Mutating a minibinder against bacterial acylphosphatase

The target was a bacterial acylphosphatase.

Target sequence: MATKHLLISGRVQGVGFRYTALHEAQRLGVTGWVMNEPDGSVRLVAQGPESAVAALEAWCREGPSGAVVQKVQVSVLDTHEVFPEFGIRC

Starting binder sequence: SNKLKLKVESAAEFIDLLNDFTGFAKAVKAQVKDKRARKLLQKIIDVVKKNRRPSKYIKDAALNFIKEVQKVNLDEKQRLDLVELASLIAQNA

The predicted pose of the binder on its target:
């Protein structure tokens, strides 16, 4: 089990990034959340088996059609918090 | 396969979903040369921009789009993503 925090920069808002990330996370069995940041970036927390979290991270580096991902800043979270599902935060 | 499940709790969340859909549909349209696909994409963009509330009209428009997008020449990843987003609109309309 791994928990990772991703800050995704580029043309990543208004292109379906959060909603397609939600679908990918559900397909992979990854829990956590995704949100738009005021600075135009997308913030994502991914929790699950290490291989599933790595797969979602790889997807985030490409994004949906129309996204231009320029940078993905990744950190490992040492947290006790358990996310029961993957959701979109406002 | 399981369908994506998302409950939209407020008018603002529904508008947010619509804005993301139109942004994605515009991005796809910019990459696509097929005239039938471009016309279909422009049509649903216009409908979604003019109809900002849950209603039977926007629900039926999204369902019709899902049906019609199967019939046009599109990259399969783009088609699947369009269908997914339009399905969320239909579910929450």
């Amino acid at each position: 089990m791994a928990t990772k925090h991703l800050l995704i920069s580029g043309r990543v808002q208004g292109v379906g990034f959060r909603y397609t990330a939600l679908h990918e996370a559900q397909r992979l069995g990854v829990t956590g959340w995704v949100m738009n940041e005021p600075d135009g970036s997308v913030r994502l927390v991914a929790q699950g088996p290490e291989s599933a979290v790595a797969a979602l991270e790889a997807w985030c580096r490409e994004g949906p059609s129309g996204a231009v991902v320029q940078k993905v800043q990744v950190s490992v979270l040492d947290t006790h918090e358990v996310f029961p599902e993957f959701g979109i935060r406002c | 396969s399981n369908k994506l499940k998302l409950k939209v709790e407020s008018a603002a969340e529904f508008i947010d979903l619509l804005n993301d859909f139109t942004g994605f549909a515009k991005a796809v349209k910019a990459q696509v040369k097929d005239k039938r696909a471009r016309k279909l994409l422009q049509k649903i963009i216009d409908v979604v921009k003019k109809n900002r509330r849950p209603s039977k009209y926007i629900k039926d428009a999204a369902l019709n789009f899902i049906k019609e997008v199967q019939k046009v020449n599109l990259d399969e990843k783009q088609r699947l993503d369009l269908v997914e987003l339009a399905s969320l609109i239909a579910q929450n309309a």

Every structure here, and every call on whether binding rose, fell or held steady, was computed rather than measured.

Variant 1. Binding after L17Q was predicted to be weaker than that of the starting design, the first incumbent. The binder's L17, in helix 1, lay against the ring of target Y19, and glutamine still reached that ring. A polar amide is probably a poorer partner for an aromatic face than leucine's hydrocarbon, so keeping the contact did not mean keeping its value. The leucine stayed.

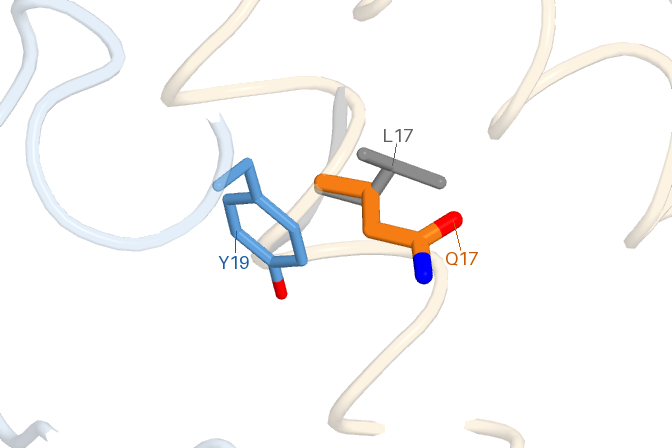
L17Q beside target Y19, with the old side chain in gray, the new one in orange and the target in blue. In every panel, a dashed line is a polar contact in that particular model; the text counts only contacts that most of the models share.

Variant 2. F24W was judged likely to be very detrimental to binding, relative to the incumbent. F24, also in helix 1, had rested on the target loop residues V15, P64 and S65. With tryptophan, the binder could not be placed reliably, so there were no new contacts to read. The larger ring may simply have been too much for the space between those loops.

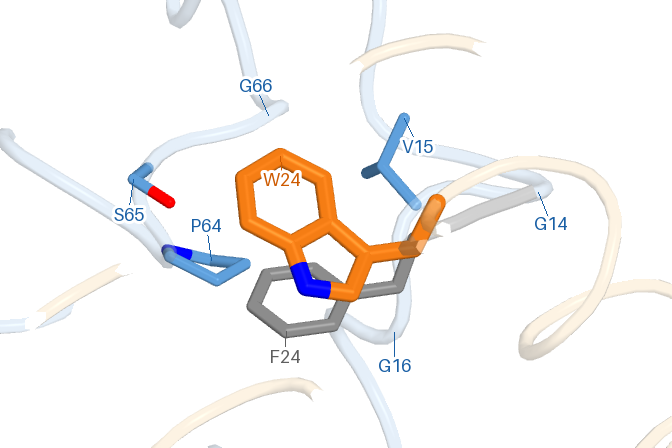
F24W among target residues G14 to G16 and P64 to G66.

Variant 3. With D20T, the modelled binder appeared to hold the target far less tightly. D20 in helix 1 had hydrogen-bonded to the backbone of target G14 and G16, formed a salt bridge with R18 and leaned on Y19. The mutant gave no trustworthy complex. Threonine is uncharged and branches close to the backbone, so it plausibly lacked both the charge and the shape for this site.

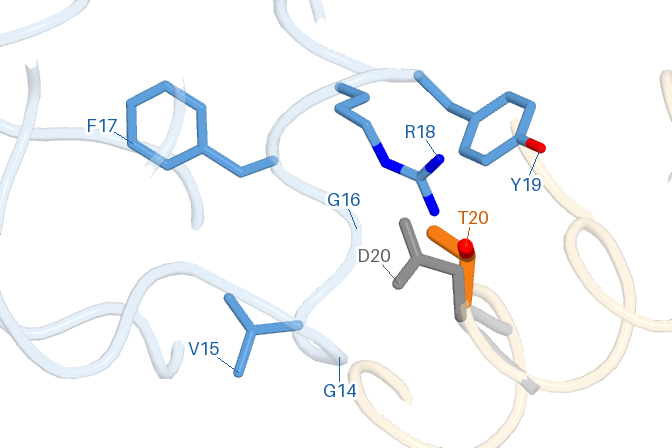
D20T overlaid on the incumbent's pose, with target residues G14 through Y19.

Variant 4. Predicted binding after E84I was much stronger. Position 84, in helix 4, sat against target H23 both before and after, which suggests that a nonpolar side chain covered the histidine ring better than a carboxylate that prefers water. Elsewhere, binder F24 gained contact with target G66, and binder K77 and D81 with target P64. Binder D20 lost its hydrogen bond to target G14, and binder Q78 left target S65. The E84I design became the incumbent.

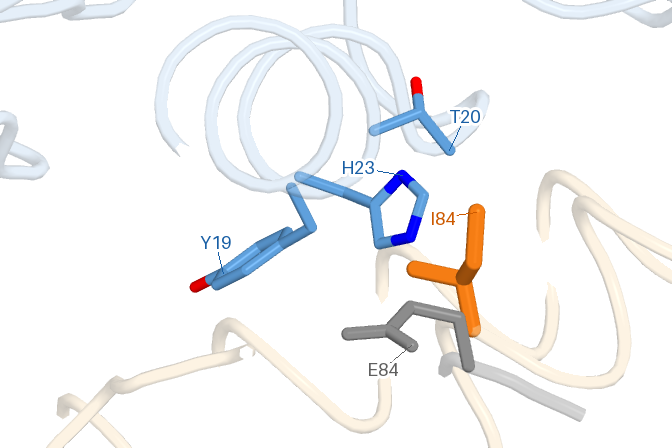
E84I with target Y19, T20 and H23.

Variant 5. L17Y+G23Y was expected to do great harm to binding, compared with the new incumbent. Both positions lie in helix 1, where L17 had met target Y19 through packing and a backbone hydrogen bond, and G23 had only grazed target G14 and V15. No dependable binding mode emerged. Two added aromatic rings could have crowded the helix off the target, but this pair alone could not show which mattered more.

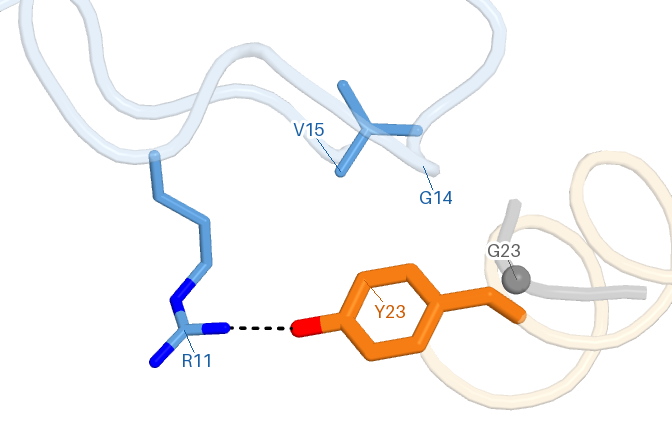
G23Y near target R11, G14 and V15.

Variant 6. With L6I+F24K, the binder was predicted to bind much less tightly. In the binder's N-terminal loop, I6 kept leucine's contacts with target Y19 and L22. K24 gave up the phenyl ring's packing on target P64 and G66, and instead hydrogen-bonded to the backbone of V15 and S65 and to the S65 side chain. The contacts did not explain so large a drop. Partly burying a charge was one possible cost and the changed shape at position 6 another.

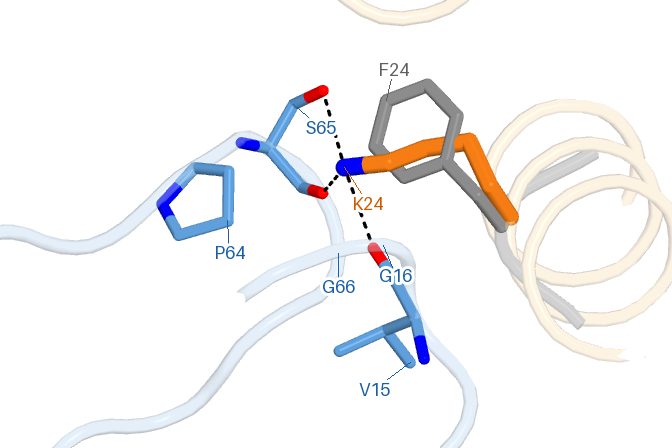
F24K with target V15, G16, P64, S65 and G66.

Variant 7. Computed binding after L6F+D20S was far weaker. F6 still touched target Y19 and L22 and also reached I88. S20 kept contact with target Y19, but had only a hydrogen bond to R18 in place of the salt bridge, and no longer engaged G14 or G16. The missing carboxylate looked the likelier cause, although the two mutations were not separated here.

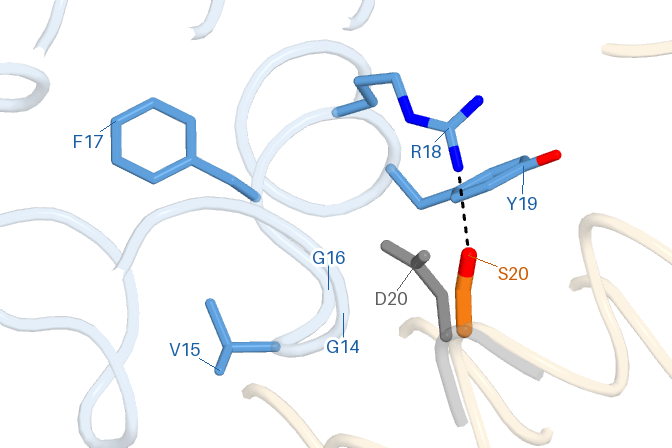
D20S beside the target stretch from G14 to Y19, including R18.

Variant 8. I84H was judged likely to hurt binding relative to the incumbent. The new histidine stayed against target H23 and added a hydrogen bond to the backbone of Y19. Meanwhile, binder L4 came away from target L22 and H23, and binder F24 from target G66. Together with the earlier glutamate, this suggested that position 84 was better served by nonpolar packing than by a polar group. Isoleucine was retained.

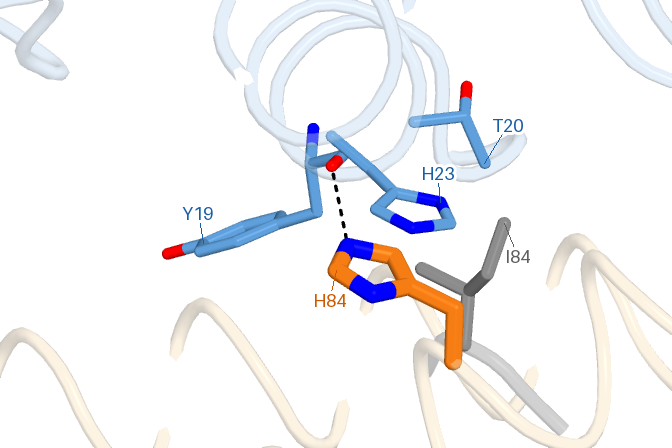
I84H next to target Y19, T20 and H23.

Variant 9. With L4H+D20W, the binder appeared in the prediction to bind far more loosely. L4 in the N-terminal loop had covered target L22 and H23, while D20 had tied helix 1 to target G16 and R18. The double mutant's position on the target was too uncertain to interpret. A bulky indole seemed a poor substitute for a small, closely surrounded acid, but the histidine's share of the loss was unknown.

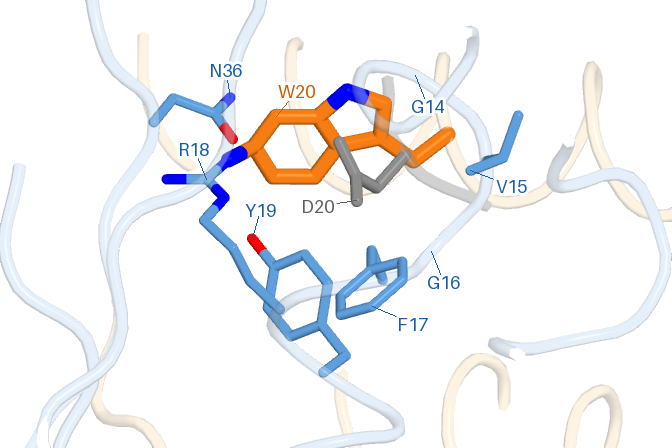
D20W with target residues G14 through Y19 and N36.

Variant 10. Binding after L17Y alone was predicted to be much weaker. The tyrosine still lay against target Y19, but binder D20 lost its packing on target G16 while gaining a hydrogen bond to the G14 backbone, and binder L85 picked up target T20. The larger ring may have changed how helix 1 was seated. This mutation was thus enough for a large predicted loss without G23Y, its partner in variant 5.

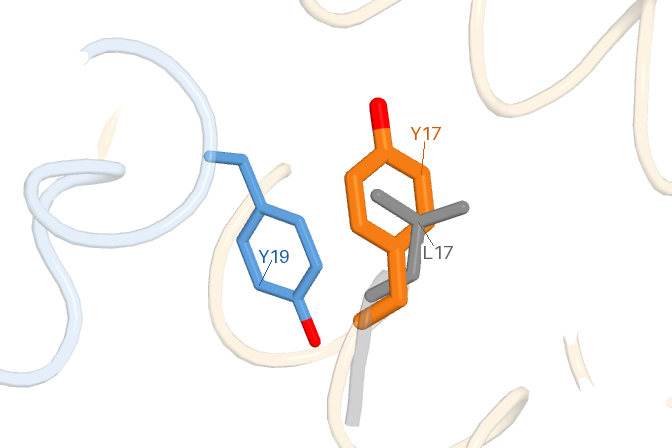
L17Y and target Y19.

Variant 11. L6I by itself was computed to be detrimental to binding. Isoleucine touched the same target residues as leucine, Y19 and L22, but the backbone hydrogen bond between binder L17 and target Y19 disappeared. Moving the branch closer to the main chain presumably worsened the fit at equal size. The drop was smaller than in variant 6, implying that F24K had added a penalty there.

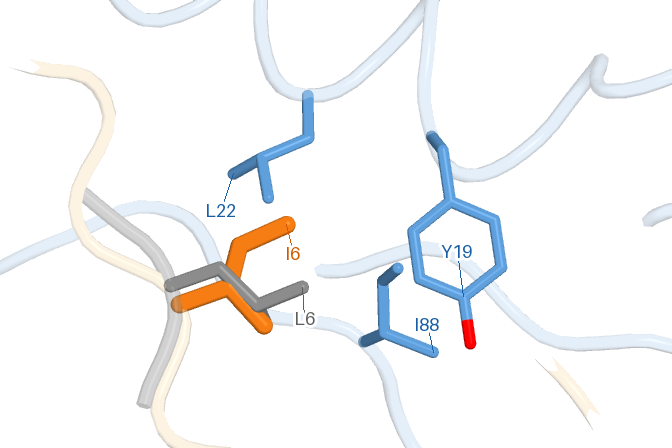
L6I with target Y19, L22 and I88.

Variant 12. With G23S, the modelled binder appeared to bind less tightly. Serine made real contact with target G14, which glycine had only brushed, and binder D81 gained a hydrogen bond to target S65. However, binder D20 lost its packing against target G14 and G16. Even a small side chain here may have propped helix 1 away from the target loop, so the glycine seemed useful for the room it left.

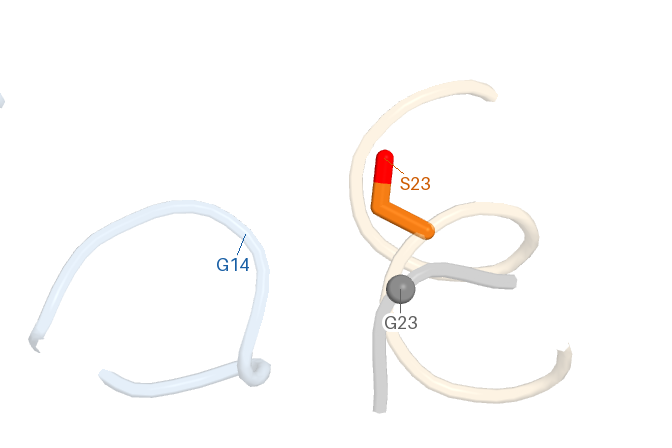
G23S beside target G14.

Variant 13. Predicted binding after L6F was about the same. Phenylalanine preserved the contacts with target Y19 and L22 and extended to I88, while binder L4 lost touch with target L22. The gain and the loss may have cancelled out, and the incumbent kept L6. Since the ring was tolerated on its own, D20S was the probable source of the large drop in variant 7.

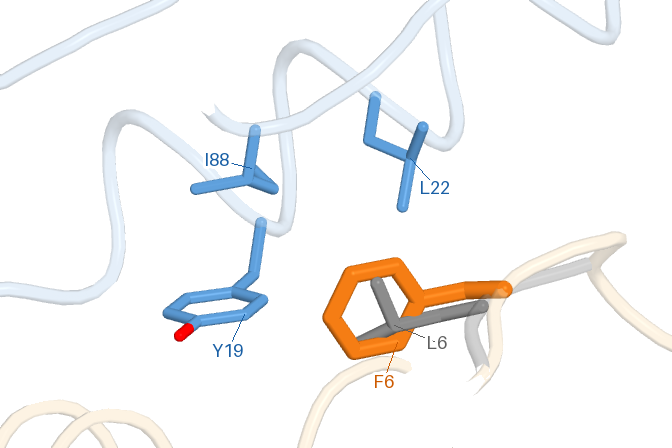
L6F among target Y19, L22 and I88.

Variant 14. K3L+L4A was judged likely to benefit binding, relative to the incumbent. In the N-terminal loop, K3 had hardly reached target Q26, and L3 only skimmed H23 and Q26. A4 kept both of leucine's partners, target L22 and H23, and further away binder D81 lost contact with target P64. These contacts offered no clear reason for the gain, and neither mutation could be credited individually. Both were carried forward with E84I.

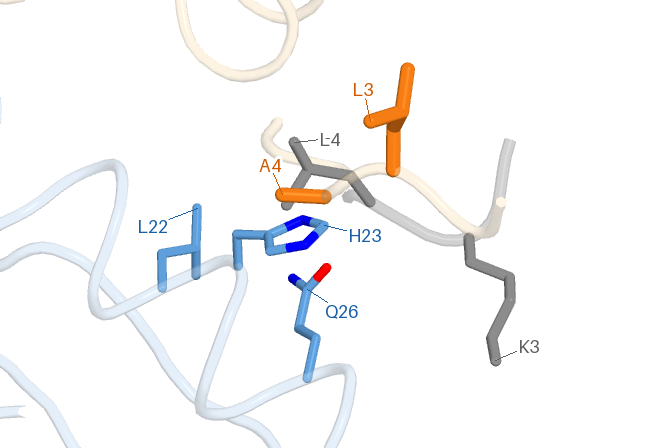
K3L+L4A with target L22, H23 and Q26.

Variant 15. With F24N, the binder was predicted to grip the target more tightly. Asparagine gave up the ring's contacts with target P64 and G66, stayed against V15 and hydrogen-bonded to the backbone of V15 and S65. Binder D81 also regained target P64 and bonded to the S65 backbone. Lysine had reached the same backbone sites in variant 6, so the advantage probably lay in bridging the two loops with a compact, uncharged group. F24N joined the incumbent.

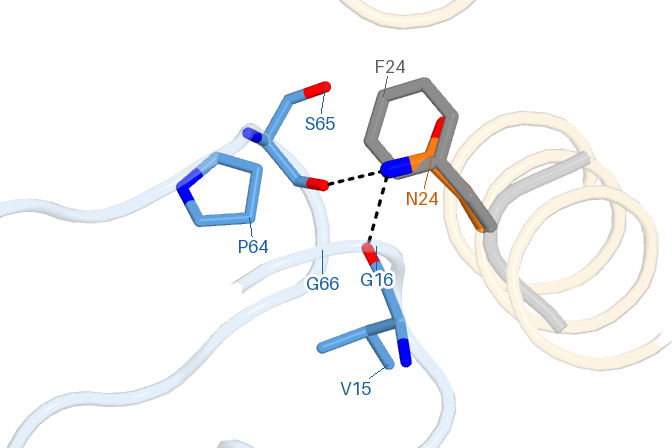
F24N with target V15, G16 and P64 through G66.

Variant 16. Computed binding after A4V+D20A was weaker. V4 touched target L22 and H23, as alanine had. A20 retained only its contact with target Y19, losing the salt bridge to R18, the hydrogen bond to G16 and the packing along the glycine loop. Those losses were the more obvious explanation, although an effect of the valine could not be excluded. Neither mutation was kept.

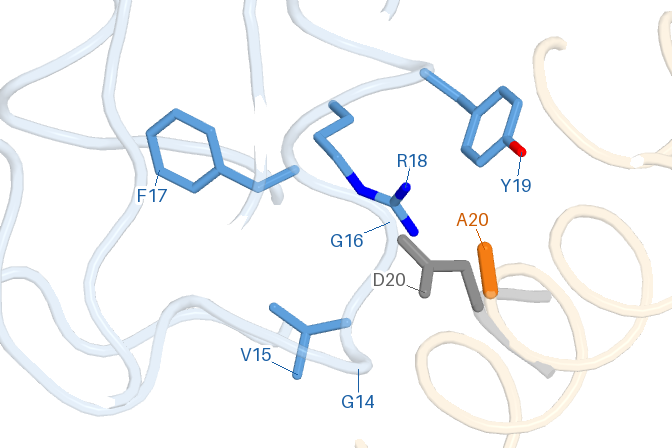
D20A alongside target residues G14 through Y19.

Variant 17. L6G+D20R was expected to be severely detrimental to binding. Glycine removed the side chain that had covered target Y19 and L22, and arginine put a long, positive residue where D20 had paired with target R18. No credible arrangement of the complex was found. Lost hydrophobic contact and charge repulsion were both reasonable suspects, and the result could not distinguish between them.

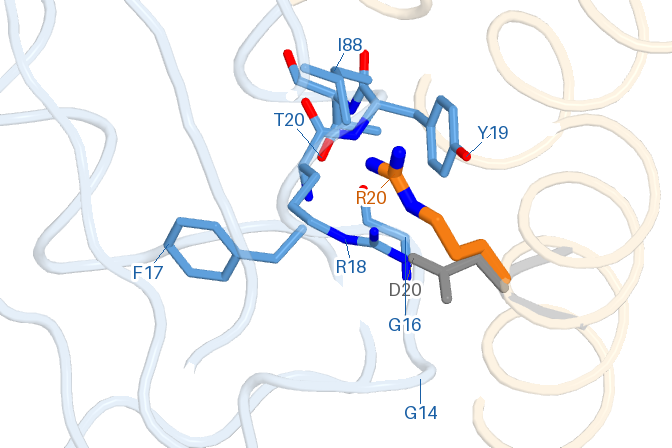
D20R overlaid on the incumbent's pose, with target residues including G14, G16, R18 and Y19.

Variant 18. With D20E, the modelled binder appeared to bind about as tightly as the incumbent. Glutamate kept the salt bridge to target R18, the packing on G14, G16 and Y19 and the hydrogen bond to the G16 backbone, and added one to the G14 backbone. The site apparently accepted an extra methylene as long as the carboxylate remained. The added bond brought no clear advantage, and D20 stayed.

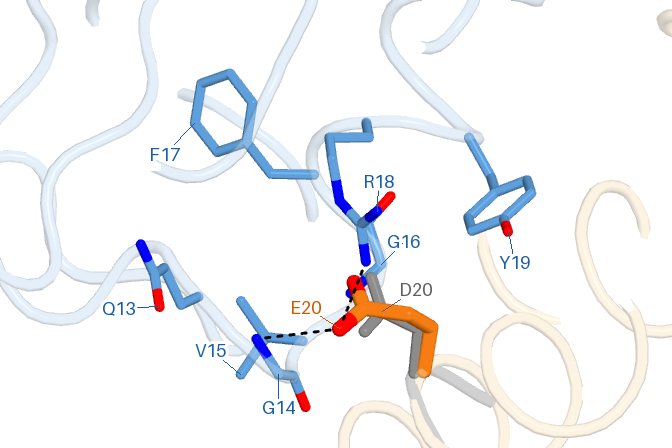
D20E with target residues Q13 through Y19.

Variant 19. Binding after L6V+V28H was predicted to be weaker. The shorter V6 still reached target L22 but no longer Y19, and binder A4 also lost target L22. In helix 1, V28 had scarcely met target S65, whereas H28 lay against it and formed a hydrogen bond. Thinner packing by the N-terminal loop may have outweighed that new bond, though neither mutation was tried alone. The incumbent was unchanged.

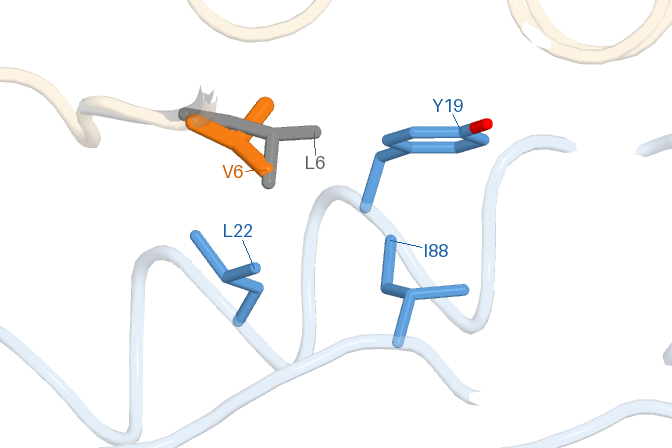
L6V near target Y19, L22 and I88.

The best design overall was variant 15, which carried K3L+L4A+F24N+E84I. Its interface was modelled with confidence, and it was predicted to bind far better than the starting design.

Final binder sequence: SNLAKLKVESAAEFIDLLNDFTGNAKAVKAQVKDKRARKLLQKIIDVVKKNRRPSKYIKDAALNFIKEVQKVNLDEKQRLDLVILASLIAQNA

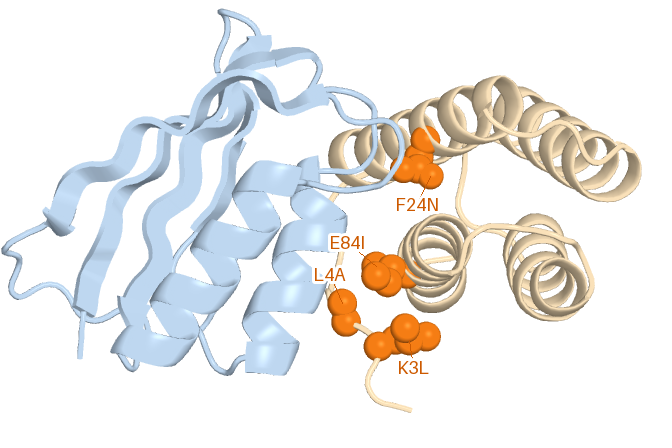
The whole final complex, with the target in pale blue, the binder in pale orange and the side chains changed by K3L+L4A+F24N+E84I as orange spheres.

The predictions favored a binder that placed an acid against the target's G14 to G16 loop and R18. Aspartate or glutamate served at binder position 20, and every variant without an acid there fared worse. Binder D16, which was never varied, made a second salt bridge to target R18. Further along helix 1, glycine was preferred at 23, and asparagine at 24 linked the backbone of target V15 and S65. Binder K77, Q78 and D81 also met the target loop around S65, though their importance went untested.

Along the target helix bearing Y19, L22 and H23, the predictions favored nonpolar side chains of the right shape. In the binder, that meant leucine at 17, leucine or phenylalanine at 6, and isoleucine at 84, which gave the largest single gain. Binder L85 and L88 completed the packing around target Y19, and binder L3 and A4 were favored as a pair.

The changes to avoid, by the same predictions, were glutamine or tyrosine at binder position 17, added bulk at 23, tryptophan and probably lysine at 24, glutamate or histidine at 84, and isoleucine or probably anything shorter than leucine at 6. Several variants gained hydrogen bonds and still lost predicted affinity, so a new bond had to be weighed against the size and charge of the side chain making it and the packing it displaced.